# Edits to a minibinder against a DUF7718 domain-containing protein

A tryptophan on a strand is the most distinctive residue of this site on a DUF7718 domain-containing protein from Bacteria candidate phyla. The starting design, a 71-residue minibinder, met the site with two helices, a short strand and adjoining loops. All structures and outcomes below are a structural model's predictions, plausible but untested by experiment.

Target sequence: MAEKRYLLPVWTDTRIRHYHRTEGRRIVEFSLQLEVEVQGAWREVIRYDTAHDFAHIDRFTLPGKRRKERLELEYAEALTRAERDLKHNWYAYRERFLRGEFP

Starting binder: MSRSRRARRLIRALERIARRRLQAILDEPTDEDEPGDIDEDGYTLYPKSRLPLAPIRLYRRLRRAILRAFA

Co-folded model of the target and the binder:
């Protein structure tokens, strides 16, 4: 069983919080979260995670509204997509969040 | 073009350049086995040799210089 936990800074005020756990070659859980620093506090913008045996996406607005979306993918595929999505789209997500919109 | 608008245009151009270099670094395969500093939350900061910090640090320095010059 192996776990990985790391922060990846992607901008002066933006980072990806990465967690995943494996058993053998299998991904058994993960959580990837884009965060933006606002007024000295890190805010949740978008999160991919594996709560309750399926992958899903949580999106947050600056005021605190939340939207959930189911991701119909095997965990390894979902993790790979989450990494790619957050690494390529963080700027657009950041901009929408700071405007008070859903990422 | 006003000094303020020119400053914003320069900063956006620098931002685009820094983002392009950042994307190239982020797209590289990661050998994640190298240890990095651990923060207070138990998360490992991405090892400096693999972190996209250099473009970010340079962008921050240049942005500050532009803002000071056009203030």

Each mutant was compared with the parent sequence, the best design up to that point. All edited positions belong to the binder.

## L22E

Leu22, in the first helix, lay against target Val10. Predicted binding was reduced, and the model could not place the mutant reliably. A carboxylate is probably a poor neighbor for this nonpolar patch.

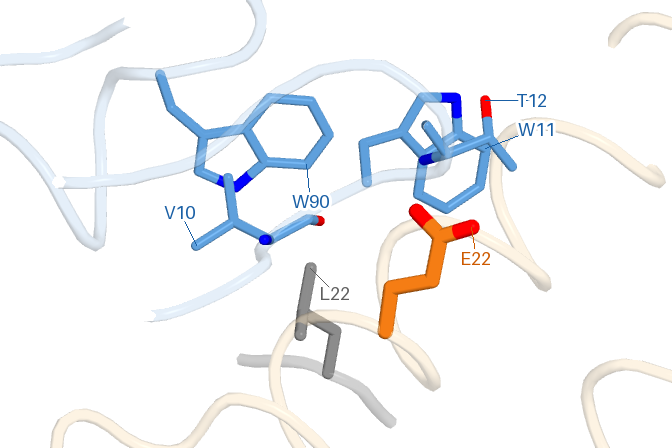
L22E, overlaid on the parent's pose near target Val10, Trp11 and Trp90, with the old side chain gray, the new one orange and target residues blue. The close-ups each come from a single predicted structure, whose polar contacts are dashed; the text goes by what most predictions agree on, which may be fewer bonds.

## E15M/R19W/L26M

In the first helix, Glu15 touched target Trp11 and hydrogen-bonded to Tyr91, Arg19 lay against Trp11, Trp90 and Tyr91, and Leu26 met Leu8 and Val10. The mutant ranked lower. Its pose was uncertain, and no single edit could be blamed.

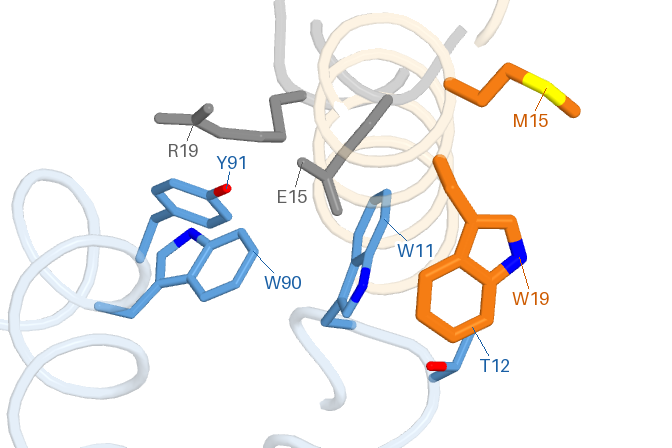
R19W and E15M, overlaid on the parent's pose near target Trp11, Trp90 and Tyr91.

## T44L/I56W/Y59N

Thr44, on the binder's strand, made backbone hydrogen bonds with target Arg5 and Leu7. Ile56 and Tyr59, in the second helix, both touched target Trp11 and Thr12. By the model, this mutant was less likely to bind, and it had no dependable pose. Added bulk at 56 or the missing ring at 59 may have spoiled the fit.

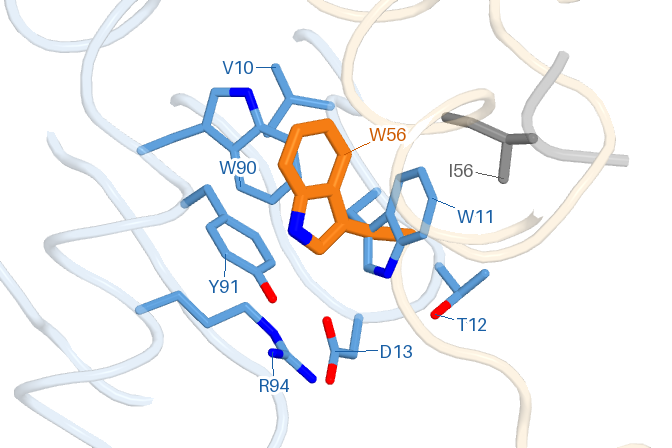
I56W, overlaid on the parent's pose near target Val10, Trp11, Thr12 and Trp90.

## T44Q

Thr44 paired with target Arg5 and Leu7 through its backbone. With glutamine there, predicted binding was essentially unchanged, and the parent was kept. The pose was uncertain, but glutamine offers the same backbone groups, which may explain the tolerance.

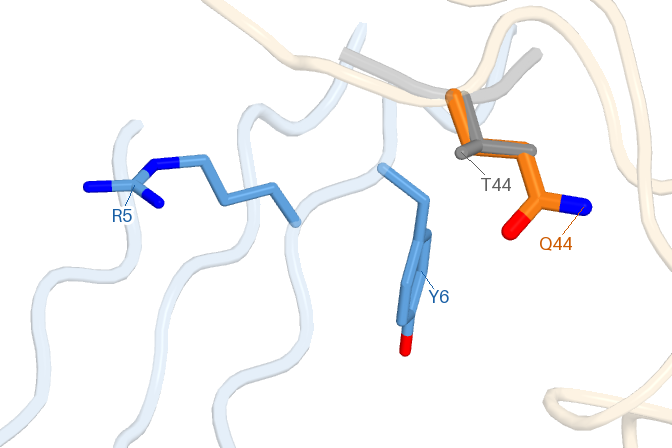
T44Q beside target Arg5 and Tyr6.

## Q23I

Gln23, in the first helix, hydrogen-bonded to the backbone of target Lys87 and touched His88. The mutant ranked lower and could not be positioned with confidence. Isoleucine cannot make that side-chain hydrogen bond, a plausible cause.

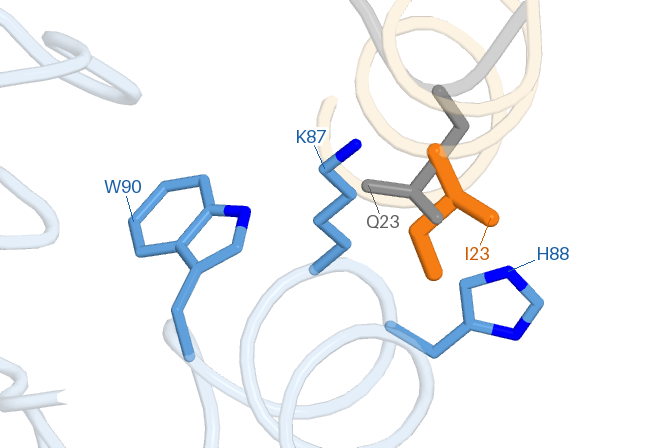
Q23I beside target Lys87, His88 and Trp90.

## E15V in the starting design

Glu15 rested on target Trp11 and Tyr91 and hydrogen-bonded to the latter. Valine reduced predicted binding. No reliable pose emerged, though losing the bond to Tyr91 may have mattered.

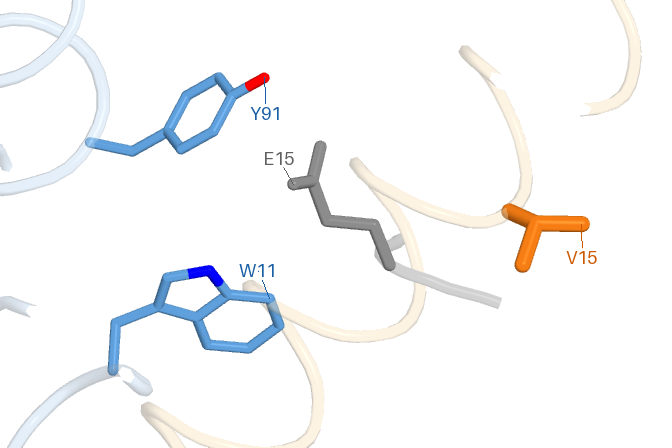
E15V, overlaid on the parent's pose near target Trp11 and Tyr91.

## P52L

Pro52, in the second helix, had no persistent contact with the target. Predicted binding improved, and the mutant became the parent sequence. Leu52 reached target Leu8 and Pro9, probably burying more nonpolar surface, and leucine also suits a helix better than proline. Binder Ser49 gained a hydrogen bond to the backbone of target Leu7, while binder Tyr46 lost its own.

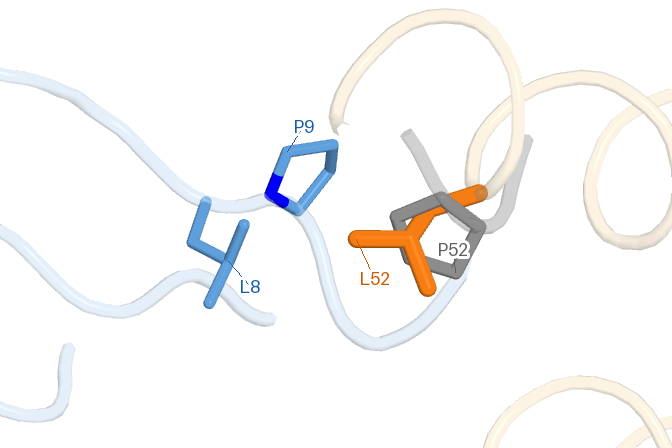
P52L beside target Leu8 and Pro9.

## T44P

Thr44 still made backbone hydrogen bonds with target Arg5 and Leu7. The proline mutant ranked far higher and was carried forward. Pro44 lay against target Tyr6 and kept the bond to Leu7, though not to Arg5, and binder Tyr46 regained its backbone bond to Leu7. The rigid ring may have held this segment in a shape suited to the target's strand.

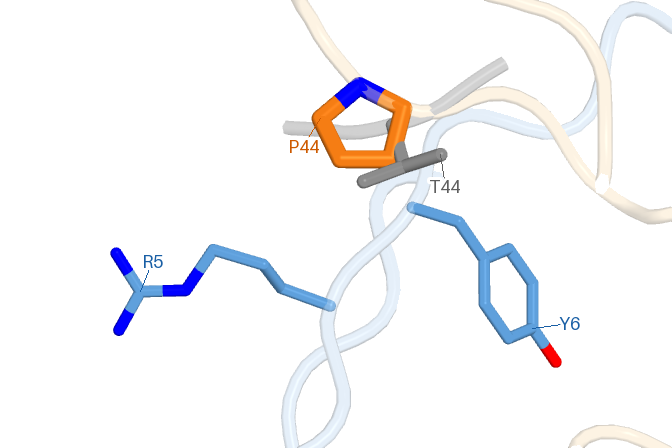
T44P beside target Arg5 and Tyr6.

## A18N/Q23L/Y43F

Ala18, in the first helix, touched target Trp11, and Gln23 bonded to the Lys87 backbone. Tyr43, on the binder's strand, lay along target Arg5, Tyr6 and Leu7. Predicted binding was greatly reduced, with no trustworthy pose. As with Q23I, the amide at 23 was lost, but the other edits may have contributed.

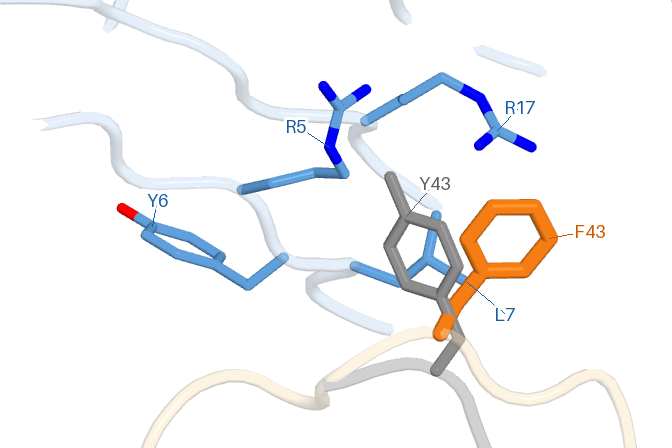
Y43F beside target Arg5, Tyr6, Leu7 and Arg17.

## L26Y/R60Q

Leu26 contacted target Leu8 and Val10, while Arg60, in the second helix, touched Thr12 and hydrogen-bonded to its backbone. The model judged this mutant far less likely to bind and left its placement unresolved. Tyrosine may have been too large at 26, although the edits were not separated.

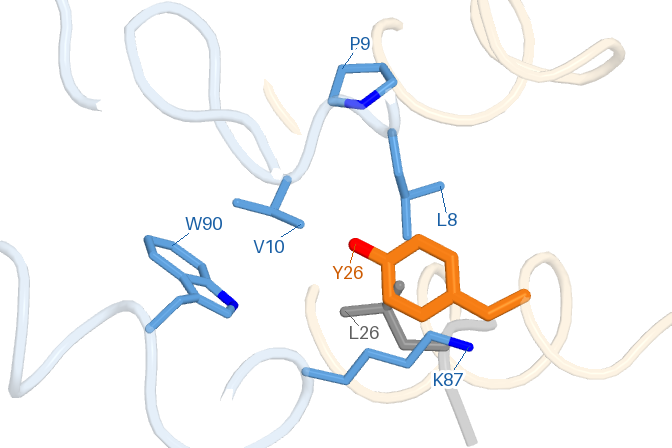
L26Y beside target Leu8, Val10, Lys87 and Trp90.

## L22I/S49A/P55V

Leu22 touched target Val10 and Trp90. In the second helix, Ser49 touched target Pro9, and Pro55 made no lasting contact. The mutant ranked higher and replaced the parent sequence.

Ile22 sat against target Val10 and Trp11, Ala49 only grazed Leu7, Leu8 and Pro9, and Val55 still had no steady partner. Binder Lys48 gained contact with target Leu8, while binder Pro44 and Tyr46 lost their backbone bonds to Leu7. Better nonpolar packing or a steadier helix without proline might account for the gain, but no edit was tested alone.

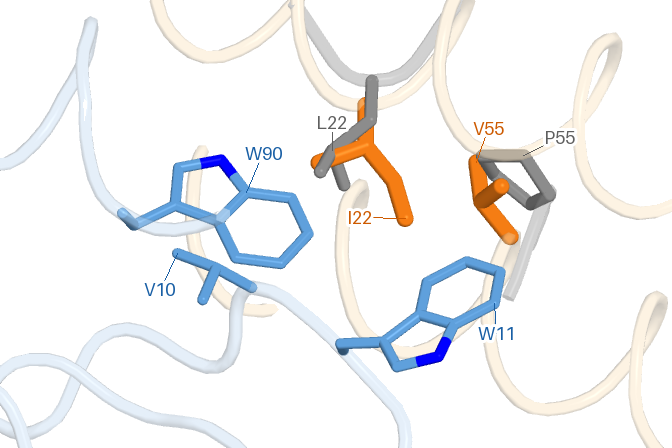
L22I and P55V, with target Val10, Trp11 and Trp90.

## E15V in the updated parent sequence

Glu15 now touched only target Trp11. Predicted binding stayed about level, so the edit was not adopted. Val15 kept the Trp11 contact. Unlike the starting design, this parent had no bond from Glu15 to target Tyr91 to lose, which may explain the different result.

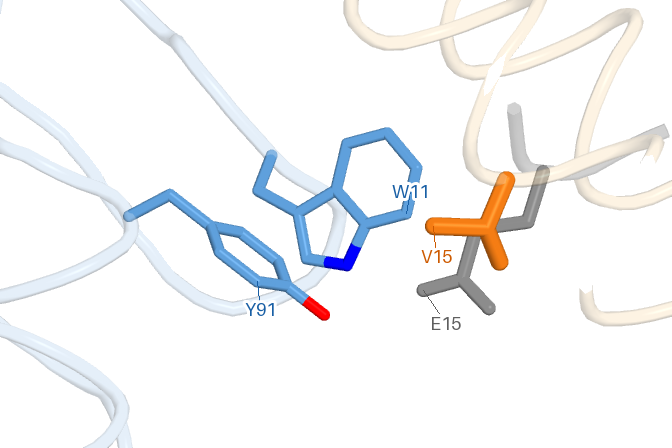
E15V beside target Trp11 and Tyr91.

## E15A/I56L/Y59W

Glu15, Ile56 and Tyr59 all contacted target Trp11. Ile56 and Tyr59 also reached Thr12, and Ile56 touched Pro9. The mutant ranked far lower. All three new side chains still met Trp11, but neither Leu56 nor Trp59 reached Thr12, and binder Tyr43 lost target Arg5 and Tyr6. This suggests that shape mattered here as well as nonpolar character.

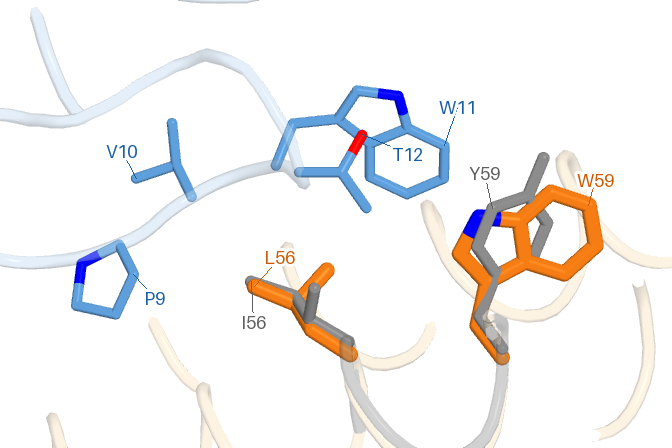
I56L and Y59W beside target Pro9, Val10, Trp11 and Thr12.

## T30G/R60T

Thr30, in the loop after the first helix, had no regular target partner, and Arg60 leaned on target Thr12. Predicted binding was improved, and both edits were retained. Gly30 likewise made no steady contact, and Thr60 only brushed Thr12. However, binder Asp31 now lay against target Tyr6 and hydrogen-bonded to it, despite approaching the like-charged Glu83. Glycine may have let the loop settle there, though its effect was not isolated.

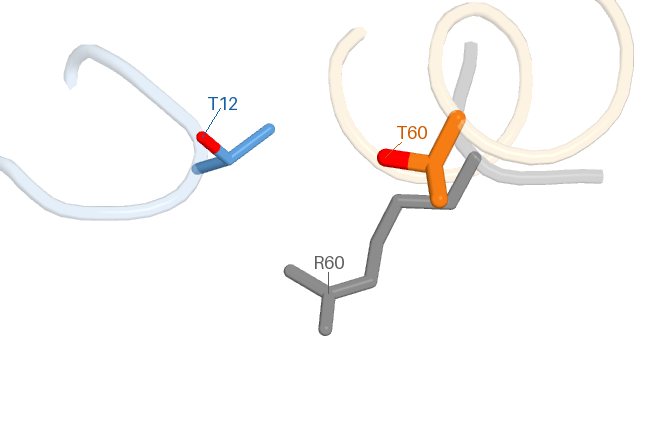
R60T beside target Thr12.

## R19T/Y43E/L52Y

Arg19 lay against target Trp11, Trp90 and Tyr91. Tyr43 touched target Arg5, Leu7 and Arg17, hydrogen-bonding to the last, and Leu52 covered Leu8 and Pro9. Predicted binding fell sharply, and the pose became uncertain. Three well-packed side chains changed shape at once, so any of them could have been responsible.

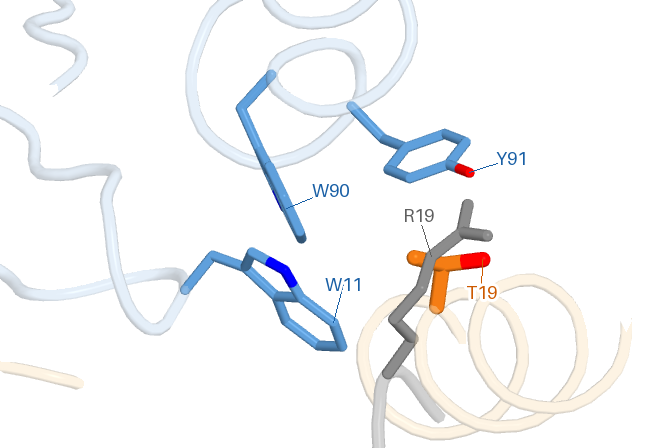
R19T beside target Trp11, Trp90 and Tyr91.

## L52D

Leu52 sat on target Leu8 and Pro9. Aspartate made the design much less likely to bind, by the model. Asp52 scarcely reached either residue, and binder Asp31 lost target Tyr6. Together with P52L, this suggests that the patch favors a nonpolar side chain long enough to cover it.

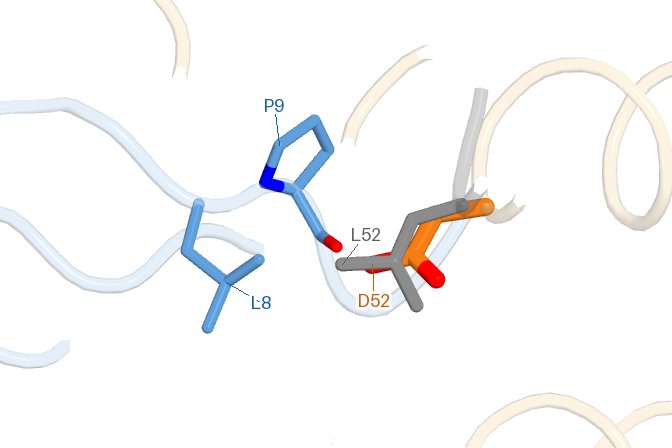
L52D beside target Leu8 and Pro9.

## Y59E

Tyr59 rested against target Trp11 and Thr12. The mutant ranked far below the parent sequence. Glu59 touched only Trp11, and binder Asp31 again lost target Tyr6, though binder Glu32 gained a salt bridge with target Lys87. Like tryptophan before it, glutamate missed Thr12, suggesting that tyrosine's particular shape suited this spot.

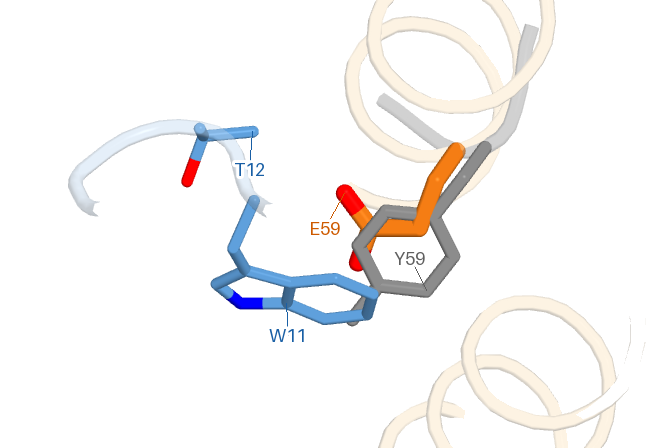
Y59E beside target Trp11 and Thr12.

## I22W/D31V

Ile22 contacted target Val10 and Trp11. Asp31 hydrogen-bonded to target Tyr6 and formed a salt bridge with Lys87, close to Glu83. Predicted binding was much reduced, and no convincing pose was found. Tryptophan may have crowded the interface, and valine can make neither of aspartate's polar interactions.

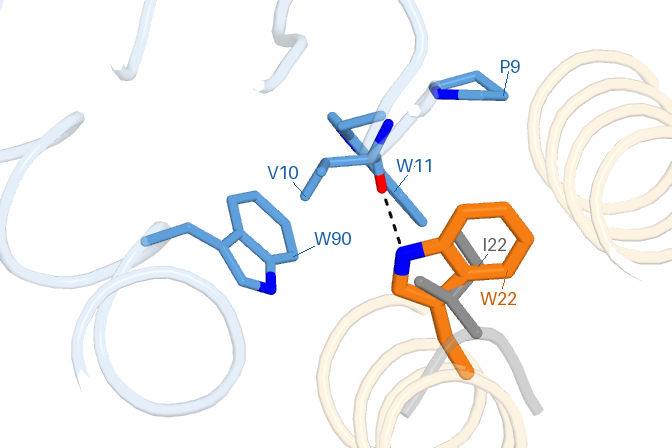
I22W beside target Pro9, Val10, Trp11 and Trp90.

## E32D/K48N

Glu32, in the loop, touched target Lys4 and Tyr6 and hydrogen-bonded to Tyr6. Lys48, in the second helix, lay on target Leu8 near the like-charged Lys87. The mutant ranked lower. Asp32 formed a salt bridge with Lys4 but no longer reached Tyr6, which binder Asp31 also lost, and Asn48 had no stable contact. The shorter side chains apparently gave up more than the salt bridge and the eased repulsion returned.

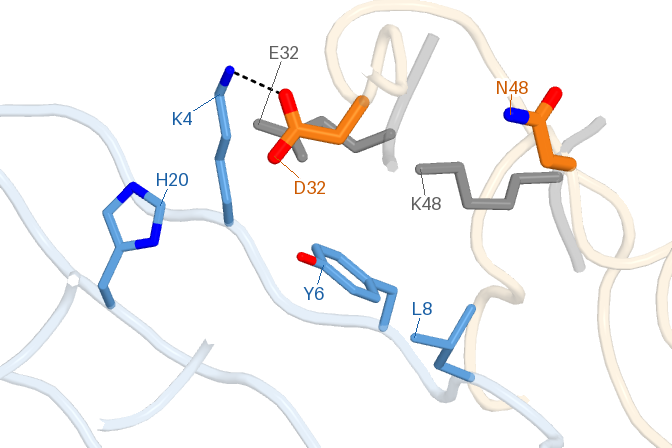
E32D and K48N beside target Lys4, Tyr6, Leu8 and His20.

## What the predictions favor

The best design carried L22I/T30G/T44P/S49A/P52L/P55V/R60T. It ranked far above the starting design, and its interface was predicted with confidence.

Final binder: MSRSRRARRLIRALERIARRRIQAILDEPGDEDEPGDIDEDGYPLYPKARLLLAVIRLYTRLRRAILRAFA

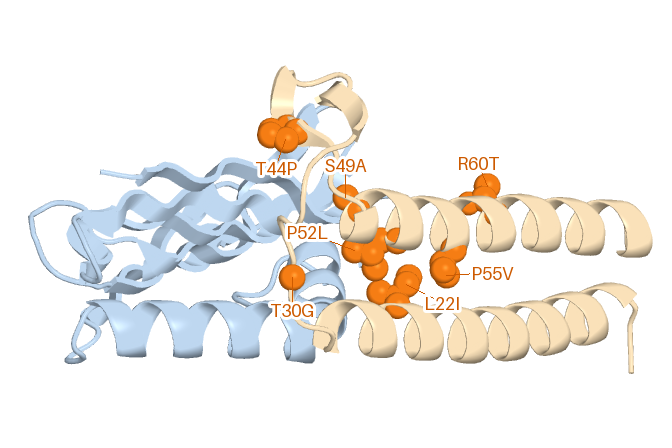
The final complex, with the target pale blue, the binder pale orange and side chains that differ from the start as orange spheres.

The predictions favor close packing along the target stretch from Leu8 to Thr12. On the binder, that meant leucine at 52 over target Leu8 and Pro9, medium-sized aliphatic residues at 22 and 26 against Val10, and Ile56 and Tyr59 across Trp11 and Thr12. Binder Ala18 and Arg19 also flanked Trp11, the arginine extending to target Trp90 and Tyr91.

Around this core, the model favored binder Gln23 bonding to the backbone of target Lys87, and the acidic Asp31 and Glu32 reaching target Tyr6. Binder Tyr43 lay beside target Arg5, Leu7 and Arg17. Proline at 44 gave the largest predicted gain, although its target contacts did not persist.

The predictions argue against acidic side chains at binder positions 22, 52 and 59, and against a nonpolar one at 23. Larger aromatic replacements in the core also appear best avoided, although they were tested only alongside other edits.